# Editing an antibody Fv against a Nematocida Sm domain-containing protein

The target was an Sm domain-containing protein from Nematocida: MYPLDFIRGLLGTKICIRLRDSTEYTGTLRMFDEHINLVVSDIVDFPKEVLFLRSENVLTISEG

The starting Fv, numbered sequentially along each chain: VH: QVQLVQSGAEVKKPGASVKVSCKASGYISTMSITHWVRQAPGQGLEWVGWILFAPDDTFYAQKFRGRVTMTRDTSISTAYMELSRLRSDDTAVYYCARTFFSGDSNWKNYWGRGTLVTVSS VL: QAVLTQPPSVSGAPGQRVTISCTGSSSNIRANSDFHWYQQLPGTAPKLLIYGDSNRLSGVPDRFSGSKSGTSASLAITGLQAEDEADYYCQSTLSGTGGYVFGGGTQLTVL

Predicted complex (target, then binder):
């Protein structure tokens, strides 16, 4: 699991998220919690979508 | 619908501390960010830091590290900013602003009316 | 020196188009972060107009638009109206340790 310092540094920046089901999203990290649940907006190809991602489904997070 | 109510104006001497509160009256998501932004008289906006309501996690502008502490009380939907070792150039209006995405995927951004802190020698 | 540089003032006549620049550099601003724009009417708290480079908040007229190019951003206001007279601030994310930074602000005067 990623340390909170890493996730904190990504707030307001574009990130790439890979889910356990192999789905990938690129979007802007807006919020996170202590369990690394995420809120991501401005999704590439789905610009009006906001994703509320549960940590149990997130496999990797990287800079987009 | 949502109002951020900030504590009243403060007059302080150099070397003192001040603690400003910011209470939300109305619904705010627990996954929200509270920013503290100050504005010295006749000057622009200066970001002080943010605090998340969940987790209780903070990030401060480099300029304020070691002098600022941000806390929150989720049971009363209130954020706090405490600034220590005050000097005259800390005189400013201190704003809180809360942001979150609502369940309908709309960005919400609310500002308090500001708290004037005057530091005079 | 300002990390995000805005012109101190801009002006336009009613009905005209004005733009407000917000210039950063790759040494100061993260290339993959976005820009937000705030309006501050005299004597009031700031109000967010644009988030995520170009997304207008609910209630913001479509004559306000934002754009980004690299580490710089622009706010355009078309059909300028008297009530647009205000101070405008851009905001983005610092390189390195992170954190937020505001531009120095732009005073818009409607002639």
């Amino acid at each position: 699991m990623y340390p909170l310092d890493f996730i904190r540094g990504l707030l307001g920046t574009k990130i790439c998220i890979r889910l356990r089901d192999s789905t990938e999203y690129t979007g802007t990290l807006r919020m996170f919690d202590e369990h690394i649940n995420l809120v991501v907006s401005d999704i590439v190809d789905f610009p009006k979508e906001v994703l509320f991602l549960r940590s149990e489904n997130v496999l990797t997070i990287s800079e987009g | 619908q949502v109002q951020l109510v900030q504590s009243g104006a403060e007059v302080k001497k150099p070397g003192a501390s001040v603690k400003v509160s910011c209470k939300a009256s109305g619904y705010i998501s627990t996954m929200s960010i509270t920013h503290w932004v100050r504005q010295a008289p006749g000057q622009g906006l200066e970001w002080v830091g943010w605090i998340l309501f969940a987790p209780d996690d903070t990030f401060y502008a480099q300029k304020f590290r070691g002098r600022v502490t941000m806390t929150r009380d989720t049971s009363i939907s209130t954020a706090y900013m405490e600034l220590s070792r005050l000097r005259s150039d800390d005189t400013a209006v201190y704003y809180c602003a809360r942001t979150f995405f609502s369940g309908d995927s709309n960005w919400k951004n609310y500002w308090g009316r500001g708290t004037l802190v005057t530091v005079s020698s | 020196q300002a990390v995000l540089t805005q012109p101190p003032s801009v002006s336009g006549a009613p009905g005209q188009r004005v733009t407000i620049s917000c210039t950063g550099s790759s040494s100061n601003i993260r290339a993959n972060s976005d820009f937000h724009w705030y309006q501050q009417l005299p004597g009031t708290a700031p109000k967010l107009l644009i988030y995520g480079d170009s997304n207008r908040l609910s209630g913001v007229p479509d004559r306000f638009s934002g754009s980004k190019s690299g580490t710089s951003a622009s706010l355009a206001i078309t059909g300028l109206q008297a009530e647009d007279e205000a101070d405008y601030y851009c905001q983005s994310t610092l390189s390195g340790t992170g954190g937020y930074v505001f531009g120095g602000g732009t005073q818009l005067t409607v002639l």

All structures and binding changes here were computed predictions, not measurements.

## Round 1

VH M31H + VH S105M + VL N55K weakened predicted binding. VH M31 had nestled against target M31, F32, D33, L38 and V39, VH S105 had touched target V50, and VL N55 had hydrogen-bonded to target D42. Histidine may have been too polar for that largely hydrophobic first patch, but the variant had no reliable pose and no edit could be singled out.

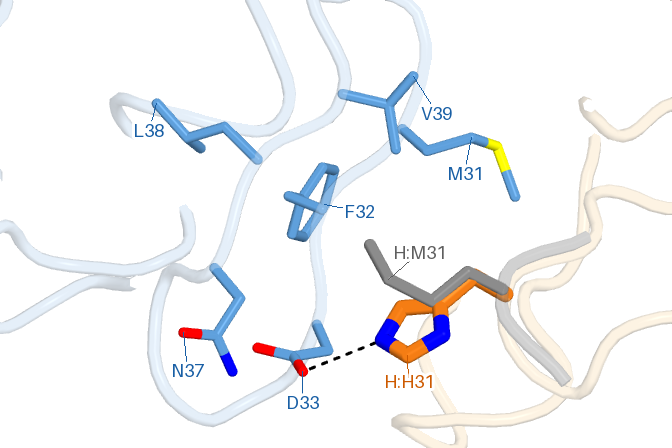
VH M31H beside target M31, F32, D33 and V39, with the old side chain gray, the new orange and the target blue. Throughout, dashed lines are the polar contacts of just the one model drawn; the description keeps to bonds found in a majority of the models.

## Round 2

With VH F101Y, the binder was predicted to bind less avidly. This CDR-H3 phenylalanine had lain across target R30, V39, S41, V50 and F52. Tyrosine adds only a hydroxyl, which may have been costly to bury there, though the variant could not be placed with confidence.

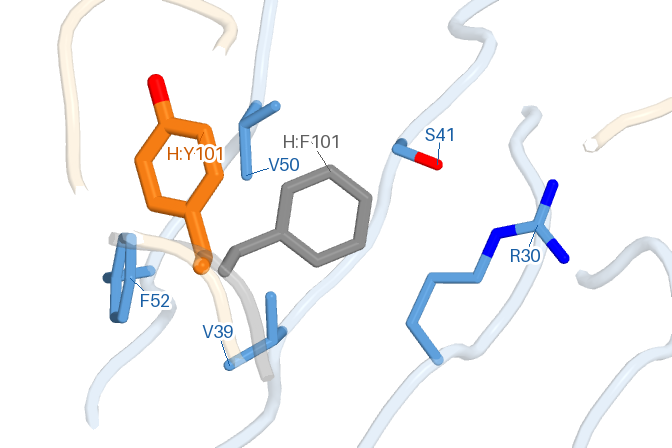
VH F101Y among target R30, V39, S41, V50 and F52.

## Round 3

When VH T58S + VL N55D went in, we saw much looser predicted binding. VH T58 had only grazed target R8, whereas VL N55, in CDR-L2, had hydrogen-bonded to target D42. Aspartate would put two carboxylates together, so I suspected repulsion, without a dependable pose to confirm it.

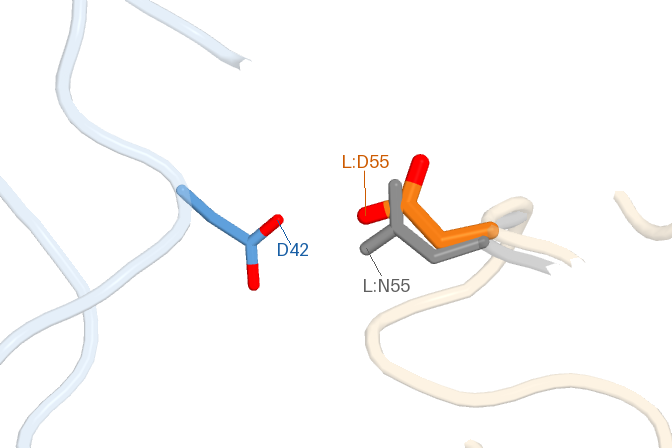
VL N55D near target D42, with the variant laid onto the earlier design's pose.

## Round 4

VH F101V + VL R30Y greatly weakened predicted binding. Valine probably could not cover the surface around target V39 and V50 as the ring had. VL R30 had rested on target T13 and hydrogen-bonded to the target G9 backbone. Either edit could have mattered, and the new geometry was uncertain.

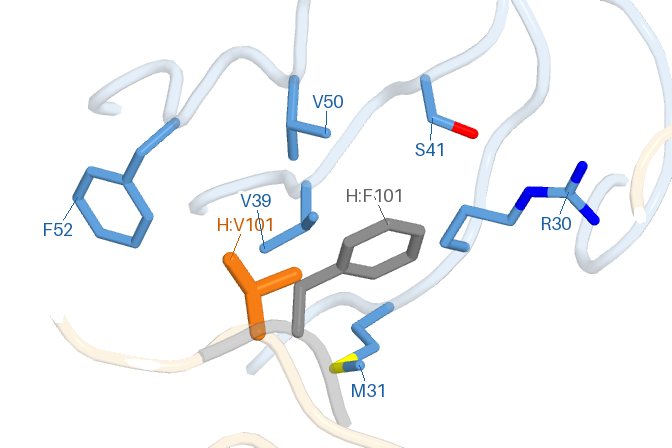
VH F101V with target R30, V39, V50 and F52.

## Round 5

With VH A54Y + VH S102V, the binder was expected to bind far less avidly. VH A54 had skimmed target F32, D33 and E34, and VH S102 had skimmed target F52. These marginal positions may have lacked room for more bulk, but no trustworthy pose emerged.

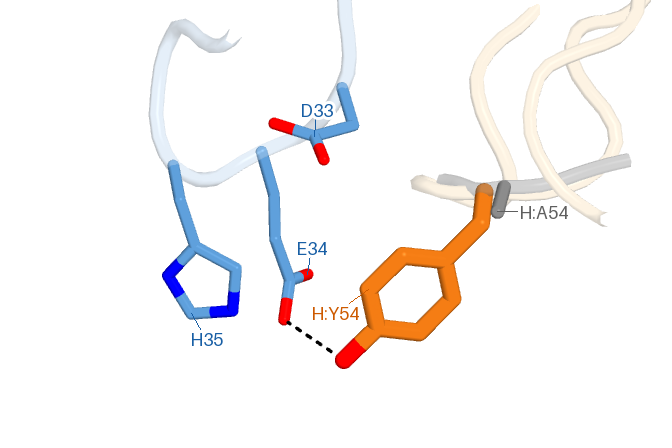
VH A54Y beside target D33, E34 and H35.

## Round 6

Introducing VH T58S + VH S102K gave much looser modelled binding. The original residues had hardly reached target R8 and F52, respectively, and the variant's placement was unreliable, so contacts did not explain the loss.

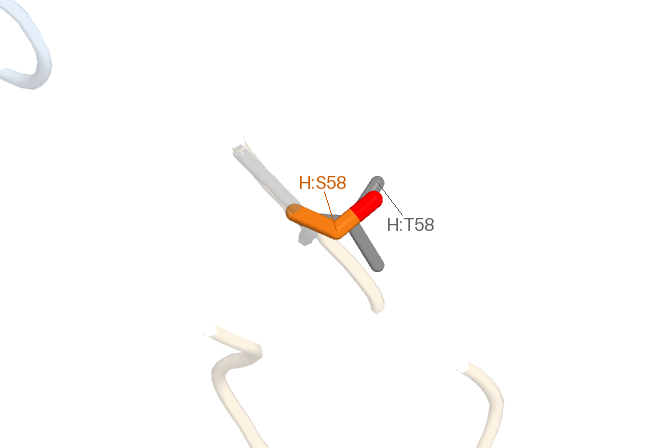
VH T58S, with no target residue close enough to draw.

## Round 7

VH P55A strengthened predicted binding and gave us a new working design. The CDR-H2 proline had met target F32, D33 and E34. Alanine kept D33 and E34, while VH M31 lost target V39. Since contacts were only lost, the gain may have come from freeing the loop of proline's backbone constraint.

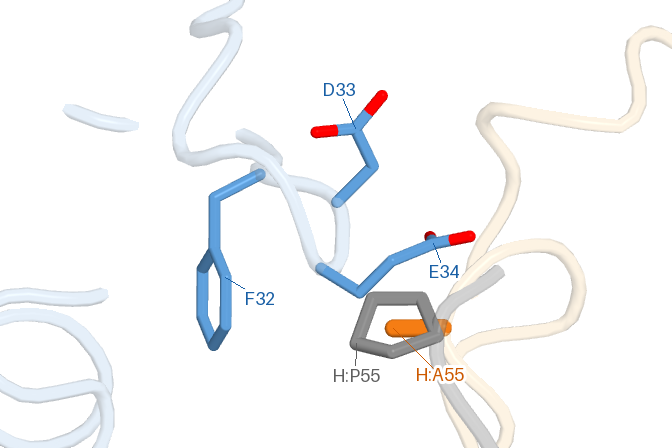
VH P55A against target F32, D33 and E34.

## Round 8

With VH D57Q + VH W107Q + VL D34R, the binder was predicted to bind much less avidly. VH D57 and VL D34 had formed salt bridges with target R8 and R30, respectively, and VH W107 had leaned on that same R30. No convincing pose remained. Removing both acids and facing target R30 with another arginine seemed a likely cause, even though VL D34 had sat near the like-charged target D42.

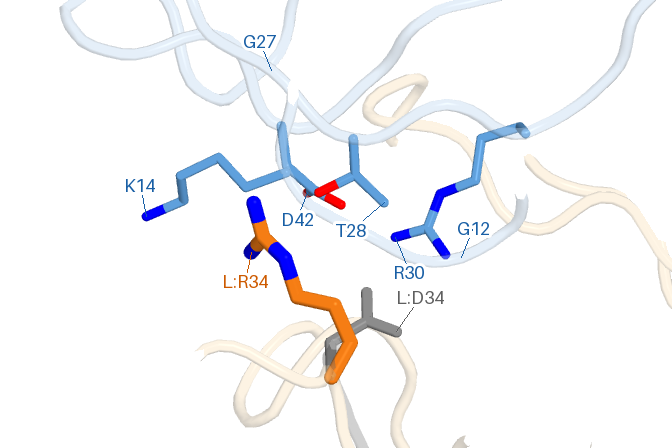
VL D34R near target G12, R30 and D42, with the variant laid onto the earlier design's pose.

## Round 9

When VH M31F + VH L52W went in, we saw looser predicted binding. The phenylalanine kept target F32 and D33 and traded target M31 for N37 and V39. The tryptophan, like the leucine, touched target M31 and F32.

Elsewhere, VL R30 exchanged its bond to target G9 for a salt bridge with target E63, VL N32 reached target T13, VL T93 bonded to the target L11 backbone, and VH A55 left target D33. The larger rings may have shifted the Fv without improving its fit.

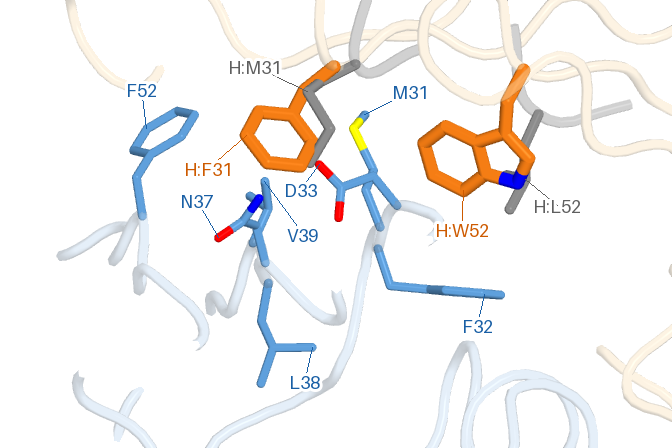
VH M31F + VH L52W around target M31, F32, D33, N37 and V39.

## Round 10

VH M31A weakened predicted binding. The CDR-H1 methionine had covered target M31, F32 and D33, whereas alanine only brushed target M31. VL N32 gained packing against target K14, apparently too little to replace the long hydrophobic side chain.

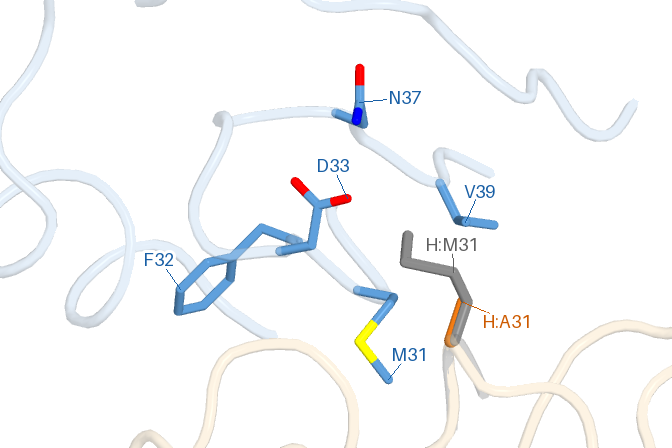
VH M31A facing target M31, F32 and D33.

## Round 11

With VH A55P + VL S33A, the binder was expected to bind far less avidly. VH A55 had contacted target D33 and E34, while VL S33 had scarcely met target G12 and T13. Restoring proline undid the round 7 edit, but this drop was larger than that gain, hinting that the serine mattered too. The pose was too uncertain to show how.

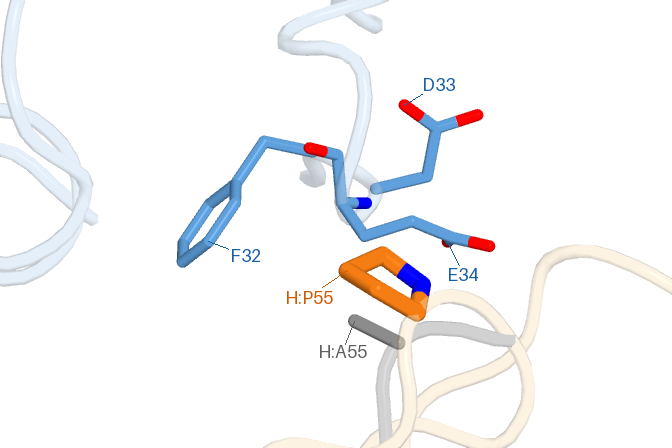
VH A55P beside target F32, D33 and E34, with the variant laid onto the earlier design's pose.

## Round 12

Introducing VH T99D + VL Y100F gave tighter predicted binding, and both edits joined the working design. Before and after, VH position 99 only grazed target M31, as VL position 100 did target L11. VH A55 lost target E34. The contacts explained neither the gain nor which edit supplied it.

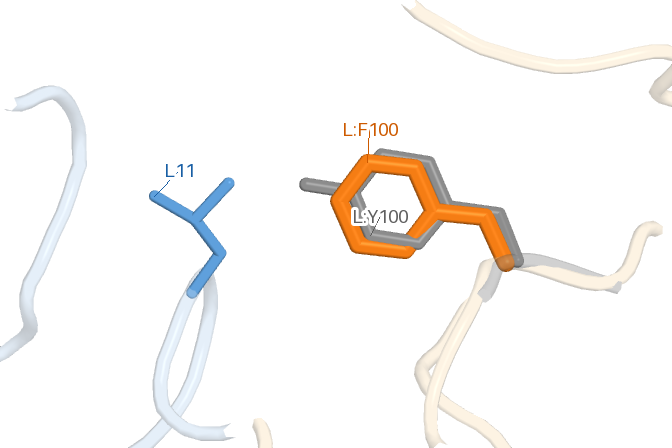
VL Y100F near target L11.

## Round 13

VL N32T + VL F35M + VL S54N greatly strengthened predicted binding, and all three were carried forward. The CDR-L1 threonine kept asparagine's backbone hydrogen bond with target K14, added packing against target K14 and E63, and hydrogen-bonded to E63. VL R30 left target G9 and T13 for a salt bridge with the same glutamate. VH L52 picked up target M31, and VH F59 lost target R8.

VL positions 35 and 54 made no consistent target contact before or after. That made the threonine the likeliest contributor, although it was never tested alone.

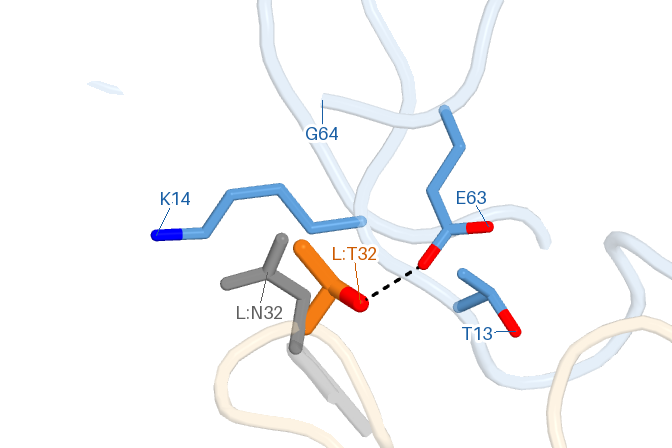
VL N32T with target T13, K14, E63 and G64.

## Round 14

With VL S95L, the binder was predicted to bind less avidly. The CDR-L3 serine had touched and hydrogen-bonded to target T13, whereas leucine found no lasting partner. VL T93 and VL G96 also lost their bonds to the target backbone at G12 and G9, and VL T32 stopped packing against target E63, though VH M31 gained target N37. The small polar side chain seemed to help seat the whole loop.

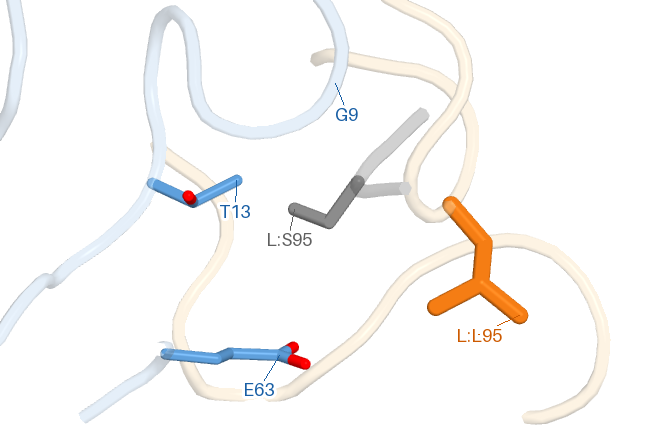
VL S95L near target G9, T13 and E63.

## Round 15

When VH D57T + VH F100Y + VL T93V went in, we saw much looser predicted binding. VH T57 still touched target R8 but could not form the salt bridge, and VH Y100 lost phenylalanine's faint contact with target M31. VL V93 lay against target G12 and T13 without threonine's hydrogen bond to the G12 backbone. VL T32 also lost its bond to target E63. The missing polar interactions probably outweighed new contacts, including those of VH T58 and VH F59 with target R8.

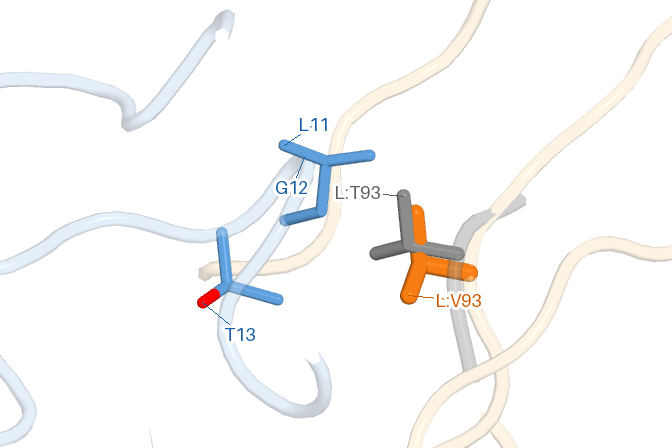
VL T93V beside target L11, G12 and T13.

## What the predictions favored

The best design carried VH P55A + VH T99D + VL N32T + VL F35M + VL S54N + VL Y100F and was predicted to bind far more tightly than the start, with a confidently modelled interface.

Its sequence: VH: QVQLVQSGAEVKKPGASVKVSCKASGYISTMSITHWVRQAPGQGLEWVGWILFAADDTFYAQKFRGRVTMTRDTSISTAYMELSRLRSDDTAVYYCARDFFSGDSNWKNYWGRGTLVTVSS VL: QAVLTQPPSVSGAPGQRVTISCTGSSSNIRATSDMHWYQQLPGTAPKLLIYGDNNRLSGVPDRFSGSKSGTSASLAITGLQAEDEADYYCQSTLSGTGGFVFGGGTQLTVL

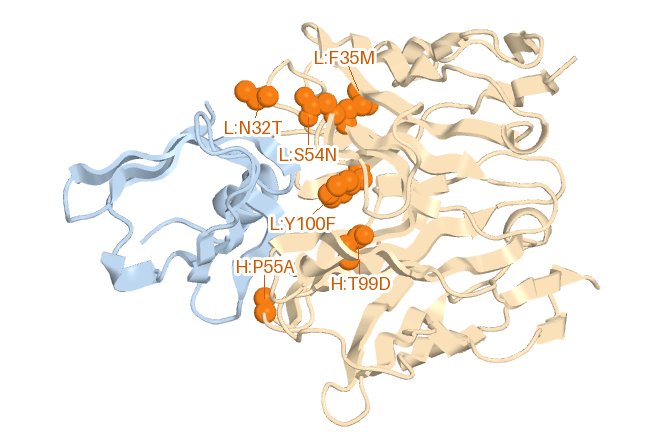
The final complex, with the target pale blue, the binder pale orange and side chains differing from the start as orange spheres.

On VH, the predictions favored closely fitted hydrophobic side chains: M31 and L52 against target M31 and F32, and F101 against target V39 and V50. Alanine was preferred to proline at VH 55. Target R8 and R30 each met an aspartate and a tryptophan, VH D57 and VH W50 for the first and VL D34 and VH W107 for the second.

On VL, they favored polar partners: T32 and R30 for target E63, S95 for target T13, T93 for the target G12 backbone, and neutral N55 for target D42.

Single edits argued against cutting VH M31 back to alanine, adding a hydroxyl to VH F101, or placing leucine at VL 95. Combined edits argued, less certainly, against removing the arginine-facing acids, facing target D42 with aspartate at VL 55, or crowding CDR-H2 with large aromatics.